Side-chain requirements for a nanobody against a Bacillaceae HAD family hydrolase

A protein surface that mixes charged, aromatic and aliphatic groups poses a problem of compensation: a binder must cover nonpolar atoms while replacing the water it strips from polar ones. The site considered here, formed by helices and loops of a HAD family hydrolase from Bacillaceae, is such a surface. All structures and binding outcomes below come from computation rather than experiment.

Target sequence: MIKAIIFDFDGTIVDTETLWFKVFKEVLETEYSFNLQLEEFAKCIGTTDDVLYDYIDRHAGIPVDREGTKAKVHEKFHQLKDILVLREGIKELIYDMSERGLLLGVASSSARDWVEDYLEKFGIRKYFRSIKTKEDVEKVKPDPALYIKALEALKVKPDEAIAIEDSINGSIAALEAGVKCVVVPNDVTEFMTFHEKAYRYKMFSELPLDELL

Starting nanobody: QVQLQESGGGLVQPGGSLRLSCAASGFTFSKTLMYWVRQAPEKGLEWVSTISSNGSKTYYKDSVKGRFTVSRDNAKNTLYLQMNSLKPEDAAQYYCAKLDDDKGIFFSHYGGFSYRGQGTQVTVSS

Residues are numbered sequentially along each chain, not by an antibody scheme. Every mutation is in the nanobody, and each variant is compared with the reference, the best design up to that point.

Y59N replaces a CDR2 tyrosine that rests against target Ala71 and Lys72. The variant ranks higher and becomes the reference. Asn59 hydrogen-bonds to target Glu75, as binder Thr50 now does, while binder Leu33 reaches target Ala71 and binder Trp47 reaches target Gln79. Giving the carboxylate two polar partners plausibly outweighs the lost ring.

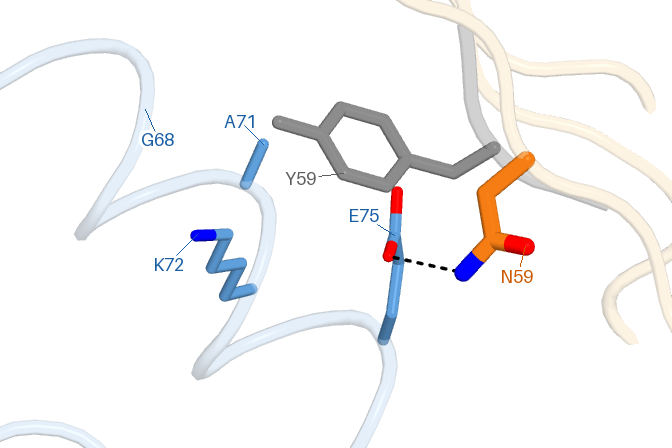
Y59N beside target Gly68, Ala71, Lys72 and Glu75, with the old side chain gray, the new one orange and target residues blue. The close-ups each come from a single predicted structure, whose polar contacts are dashed; only those that persist from model to model count as bonds in the text.

F107G removes a CDR3 ring that lies against target Trp20, Phe41 and Ile45. The ranking is essentially unchanged, and the reference stays. Gly107 only grazes target Asp49, Lys70 and His74, which suggests that the phenylalanine contributes little overall despite its hydrophobic neighbors.

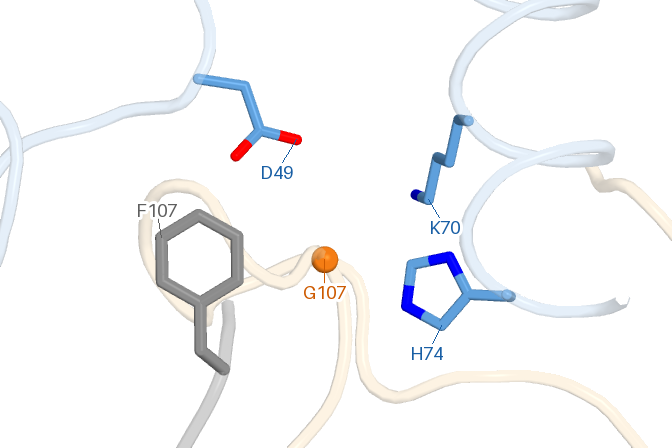
F107G with target Asp49, Lys70 and His74, the old binder laid onto the new pose.

Y35V shortens a CDR1 tyrosine in marginal contact with target Ala71 and His74. This variant ranks lower and is set aside. Val35 has no stable target contact and the pose shifts, bringing binder Trp47 to target His78 and binder Phe107 to target Ser109. Position 35 may therefore influence how the nanobody sits.

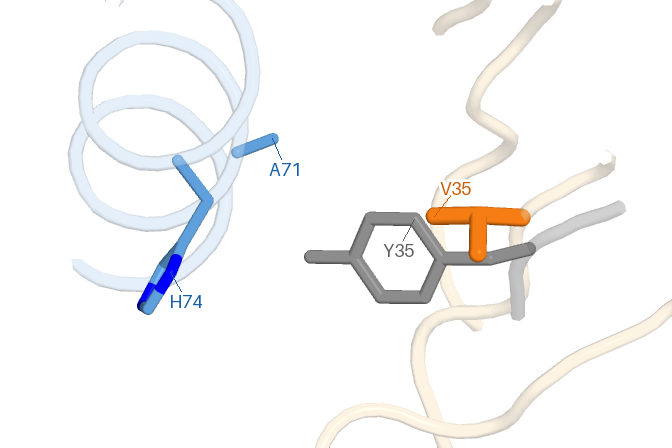
Y35V near target Ala71 and His74.

Y35V+N59Y pairs the same shortening with a return to tyrosine at position 59, giving up the asparagine's hydrogen bond to target Glu75. The pair ranks higher, and both mutations are carried forward. Tyr59 covers target Ala71, Lys72 and Glu75, while Val35 brushes target His74. Binder Leu45 gains a backbone hydrogen bond with target Asp117, and binder Phe113 meets target His74. Valine thus hurts alongside Asn59 but helps alongside Tyr59, perhaps because it permits a seating that the larger ring supports.

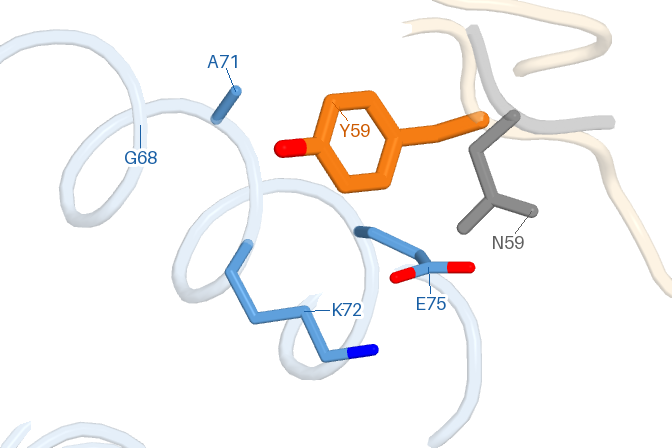
N59Y with target Gly68, Ala71, Lys72 and Glu75.

F106L+S108F alters two CDR3 residues. Phe106 sits among target Phe41, Ile45, Asp49 and Leu52 and shares a main-chain hydrogen bond with target Thr47, whereas Ser108 skims target Ser109 and Ser110. The variant ranks about level with the reference and is not kept. Leu106 retains only a faint contact with target Asp49, but Phe108 engages target Trp20 through packing and a backbone hydrogen bond. A loss and a gain may cancel, although neither mutation is tested alone.

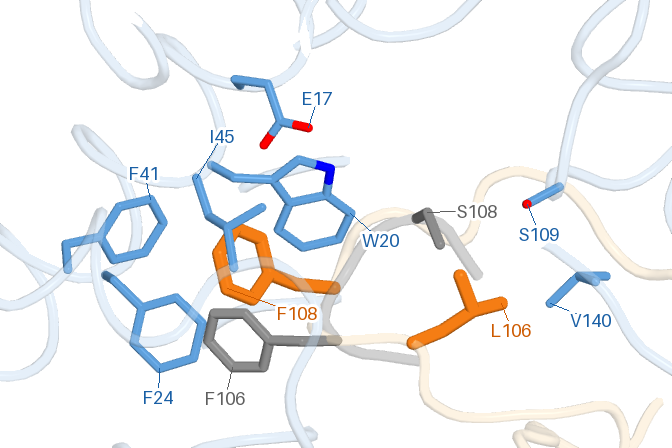
F106L+S108F among target Trp20, Phe24, Phe41, Ile45 and Ser109.

F107L substitutes an aliphatic side chain for a ring that, in the current reference, leans on target Trp20. It ranks higher and is adopted. Leu107 contacts both Trp20 and Ile45 of the target, and binder Ser108 gains a backbone hydrogen bond with target Lys134. Since glycine matches phenylalanine in an earlier background, the likely advantage is fit: leucine supplies nonpolar contact without the space demands of a rigid ring.

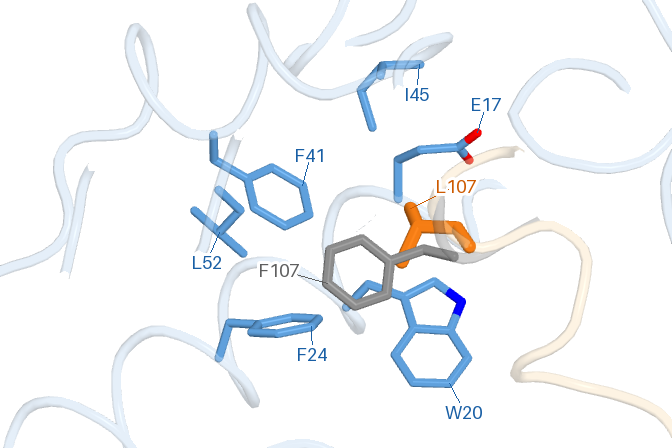
F107L among target Trp20, Phe24, Phe41, Ile45 and Leu52.

G111F adds a ring at a CDR3 glycine that lightly touches target Trp20, His78 and Trp114. The result ranks far lower. Phe111 makes extensive contact with target Asp10, Thr16, Trp20, Phe77 and Trp114, yet binder Asp100, Ile105 and Ser108 lose their respective links to target Lys70, Val140 and Lys134. Accommodating the ring appears to disturb the rest of the loop.

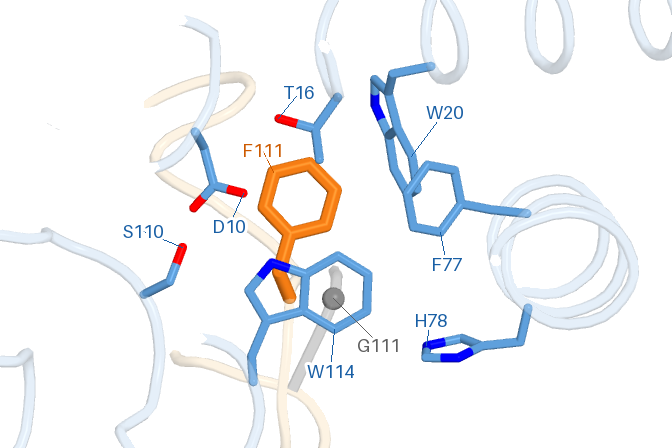
G111F with target Asp10, Thr16, Trp20, Phe77, His78 and Trp114.

D101Y changes a CDR3 aspartate that has no persistent target contact. The variant ranks lower. Tyr101 finds no partner either, while binder Asp100 loses its salt bridge to target Lys70, and binder His109 and Tyr110 lose hydrogen bonds to target Asp49 and His74, respectively. Contacts at position 101 do not explain the result, so an indirect effect on loop shape is possible.

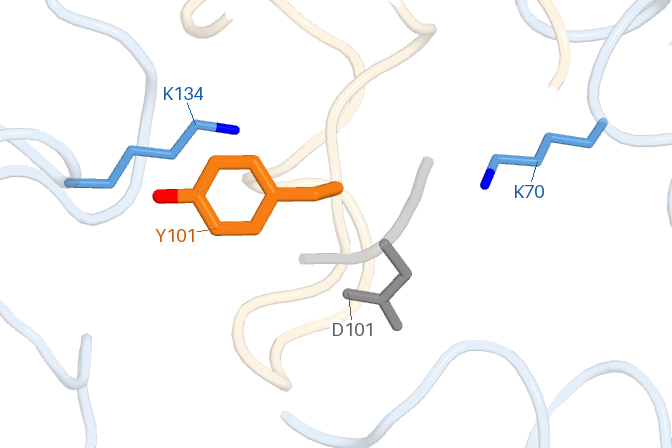
D101Y with target Lys70 and Lys134.

F106Y+F113G modifies two CDR3 rings. Phe106 is surrounded by target Phe24, Phe41, Cys44, Ile45, Asp49 and Leu52, and Phe113 lies against target His74 and His78. Together the mutations rank far lower. In a shifted pose, Tyr106 hydrogen-bonds to target Glu17 and touches target Trp20 and Ile45, while Gly113 hardly reaches the target. The hydroxyl may suit the largely nonpolar pocket poorly, and glycine cannot cover the histidines, but the two costs cannot be separated.

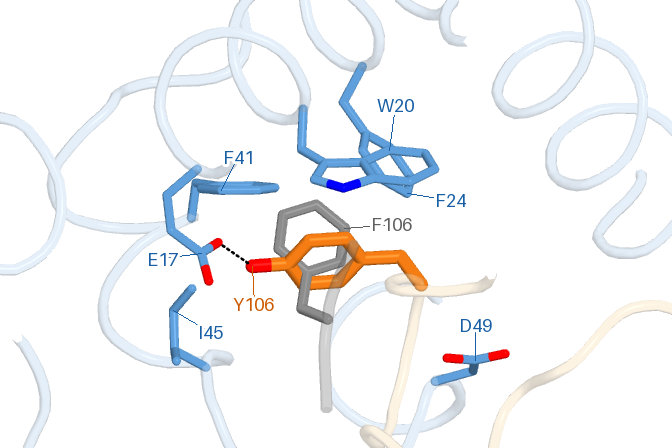
F106Y with target Glu17, Trp20, Phe24, Phe41 and Ile45, the old binder laid onto the new pose.

S53R places a long cation at a CDR2 serine that hydrogen-bonds to target Glu67 through both backbone and side chain. It ranks far below the reference. Arg53 does form a salt bridge with Glu67, but it also approaches the positive charge of target Lys70, and the pose moves. Repulsion and bulk probably cost more than the ion pair returns.

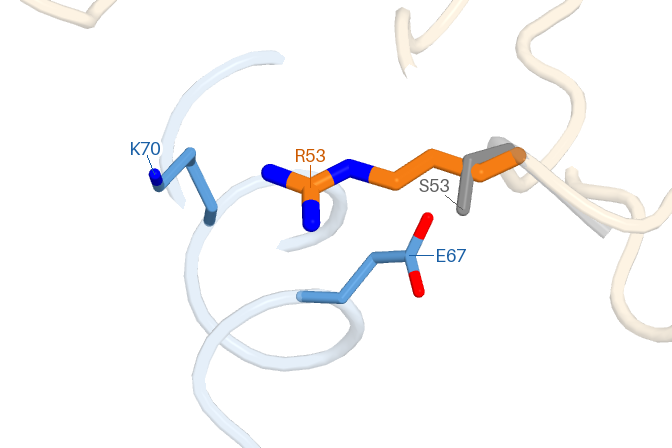
S53R beside target Glu67 and Lys70.

D100W exchanges the CDR3 aspartate paired with target Lys70 for a large aromatic residue. The variant ranks much lower. Trp100 presses against target Trp20, Lys70 and His74, but the salt bridge is gone, and binder Tyr110 loses its contacts with that lysine and histidine. The indole seems to compete with Tyr110 while offering no countercharge.

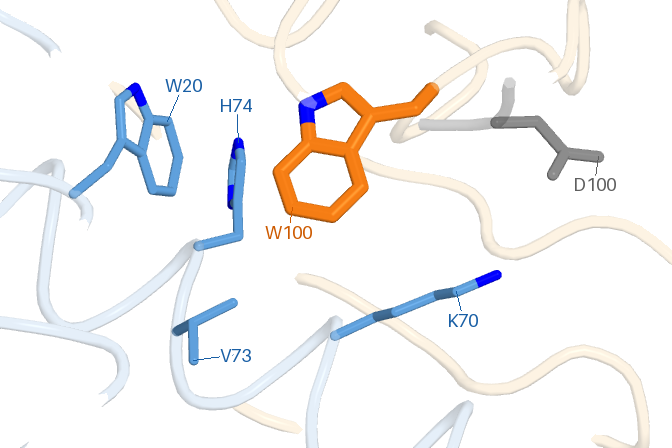
D100W with target Trp20, Lys70, Val73 and His74.

L99N+D101I makes a CDR3 position that packs against target His74 polar, and turns the unpartnered Asp101 into a hydrophobic residue. This combination ranks far lower. Asn99 hydrogen-bonds to His74 and Ile101 just reaches it, while binder Trp47 loses that histidine and binder Leu33 leaves target Glu67 and Lys70. New polar contacts apparently fail to replace the packing, though either mutation could be responsible.

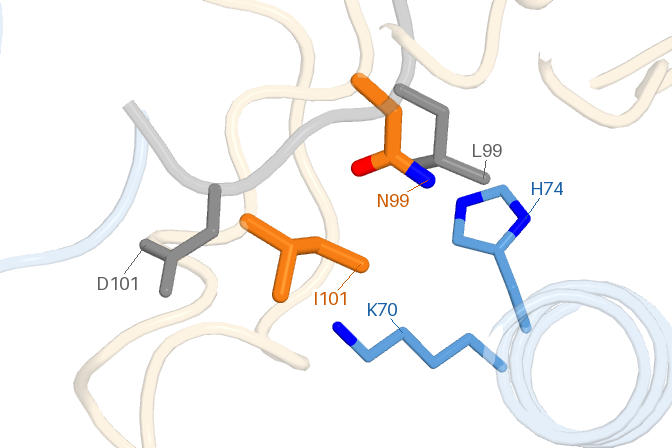
L99N+D101I near target Lys70 and His74.

G111D introduces a carboxylate at the glycine bordering target Trp20, His78 and Trp114. The design ranks far lower. Asp111 holds no consistent contact, the pose shifts, and binder Leu45 parts from target Asp113 and Asp117. With both an aromatic and an acidic replacement disfavored, this position probably depends on glycine's small size or backbone freedom.

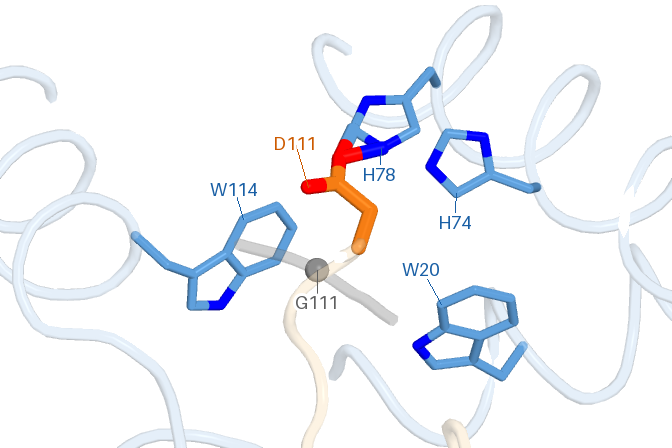
G111D with target Trp20, His74, His78 and Trp114.

Y110S truncates a CDR3 tyrosine that contacts target Trp20, Phe24 and Lys70 and hydrogen-bonds to target Asp49. The serine variant ranks lower. Its new side chain lies instead by target Ser110 and Trp114 and bonds to the backbone of target Ala111, while binder Phe106 loses target Ile45. Serine keeps a hydroxyl but presumably lacks the reach and surface to serve the original partners.

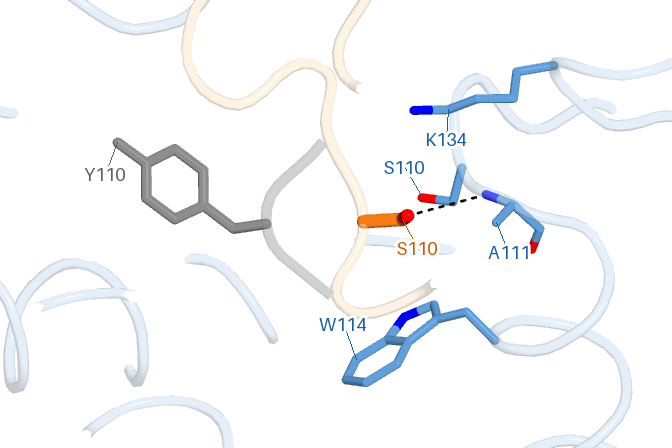
Y110S with target Ser110, Ala111, Trp114 and Lys134, the old binder laid onto the new pose.

L33K puts a charge on a CDR1 position whose leucine nestles against target Glu67, Lys70 and Ala71. It ranks far lower. The complex cannot be modelled reliably, so no contacts can be assigned to Lys33. Lost nonpolar packing and repulsion from target Lys70 are possible causes only.

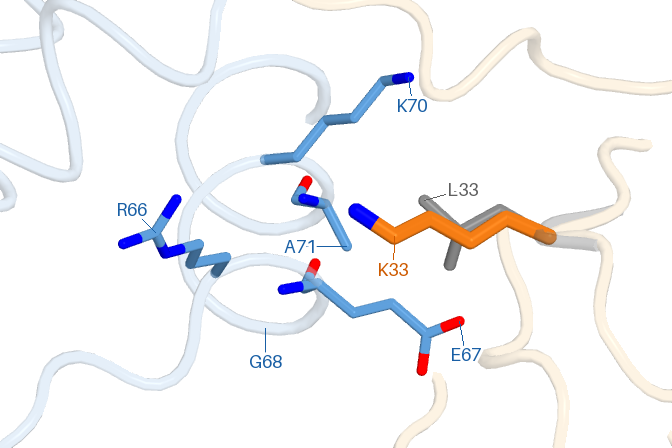
L33K with target Glu67, Lys70 and Ala71, the variant laid onto the earlier design's pose.

The best design overall is the reference established by F107L. It differs from the start by Y35V+F107L, ranks far higher than the start, and has a confidently predicted interface.

Final nanobody: QVQLQESGGGLVQPGGSLRLSCAASGFTFSKTLMVWVRQAPEKGLEWVSTISSNGSKTYYKDSVKGRFTVSRDNAKNTLYLQMNSLKPEDAAQYYCAKLDDDKGIFLSHYGGFSYRGQGTQVTVSS

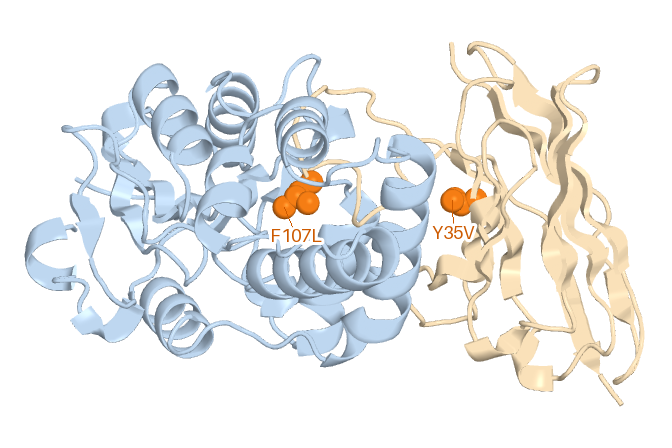
The final complex, with the target pale blue, the binder pale orange and the changed side chains, Val35 and Leu107, as orange spheres.

The predictions favor a binder whose CDR3 fits the target's hydrophobic patch around Trp20, Phe24, Phe41 and Ile45. Binder position 106 does this with phenylalanine, although leucine is tolerated alongside Phe108. Position 107 does best with leucine, and position 110 with a tyrosine that also reaches target Asp49. Along the target helix running from Glu67 to Gln79, the favored design lays down the nonpolar surfaces of Leu33, Trp47, Tyr59, Leu99 and Phe113, with Val35 beneficial only in the company of Tyr59.

The preferred polar contacts use short side chains: binder Ser53 for target Glu67, and binder Asp100 for target Lys70. Binder Gly111 and Asp101 are best retained even though they make little or no contact. The predictions disfavor positive charge at binder positions 33 and 53, near target Lys70, and bulky CDR3 additions that gain contacts of their own at the expense of those the loop already makes.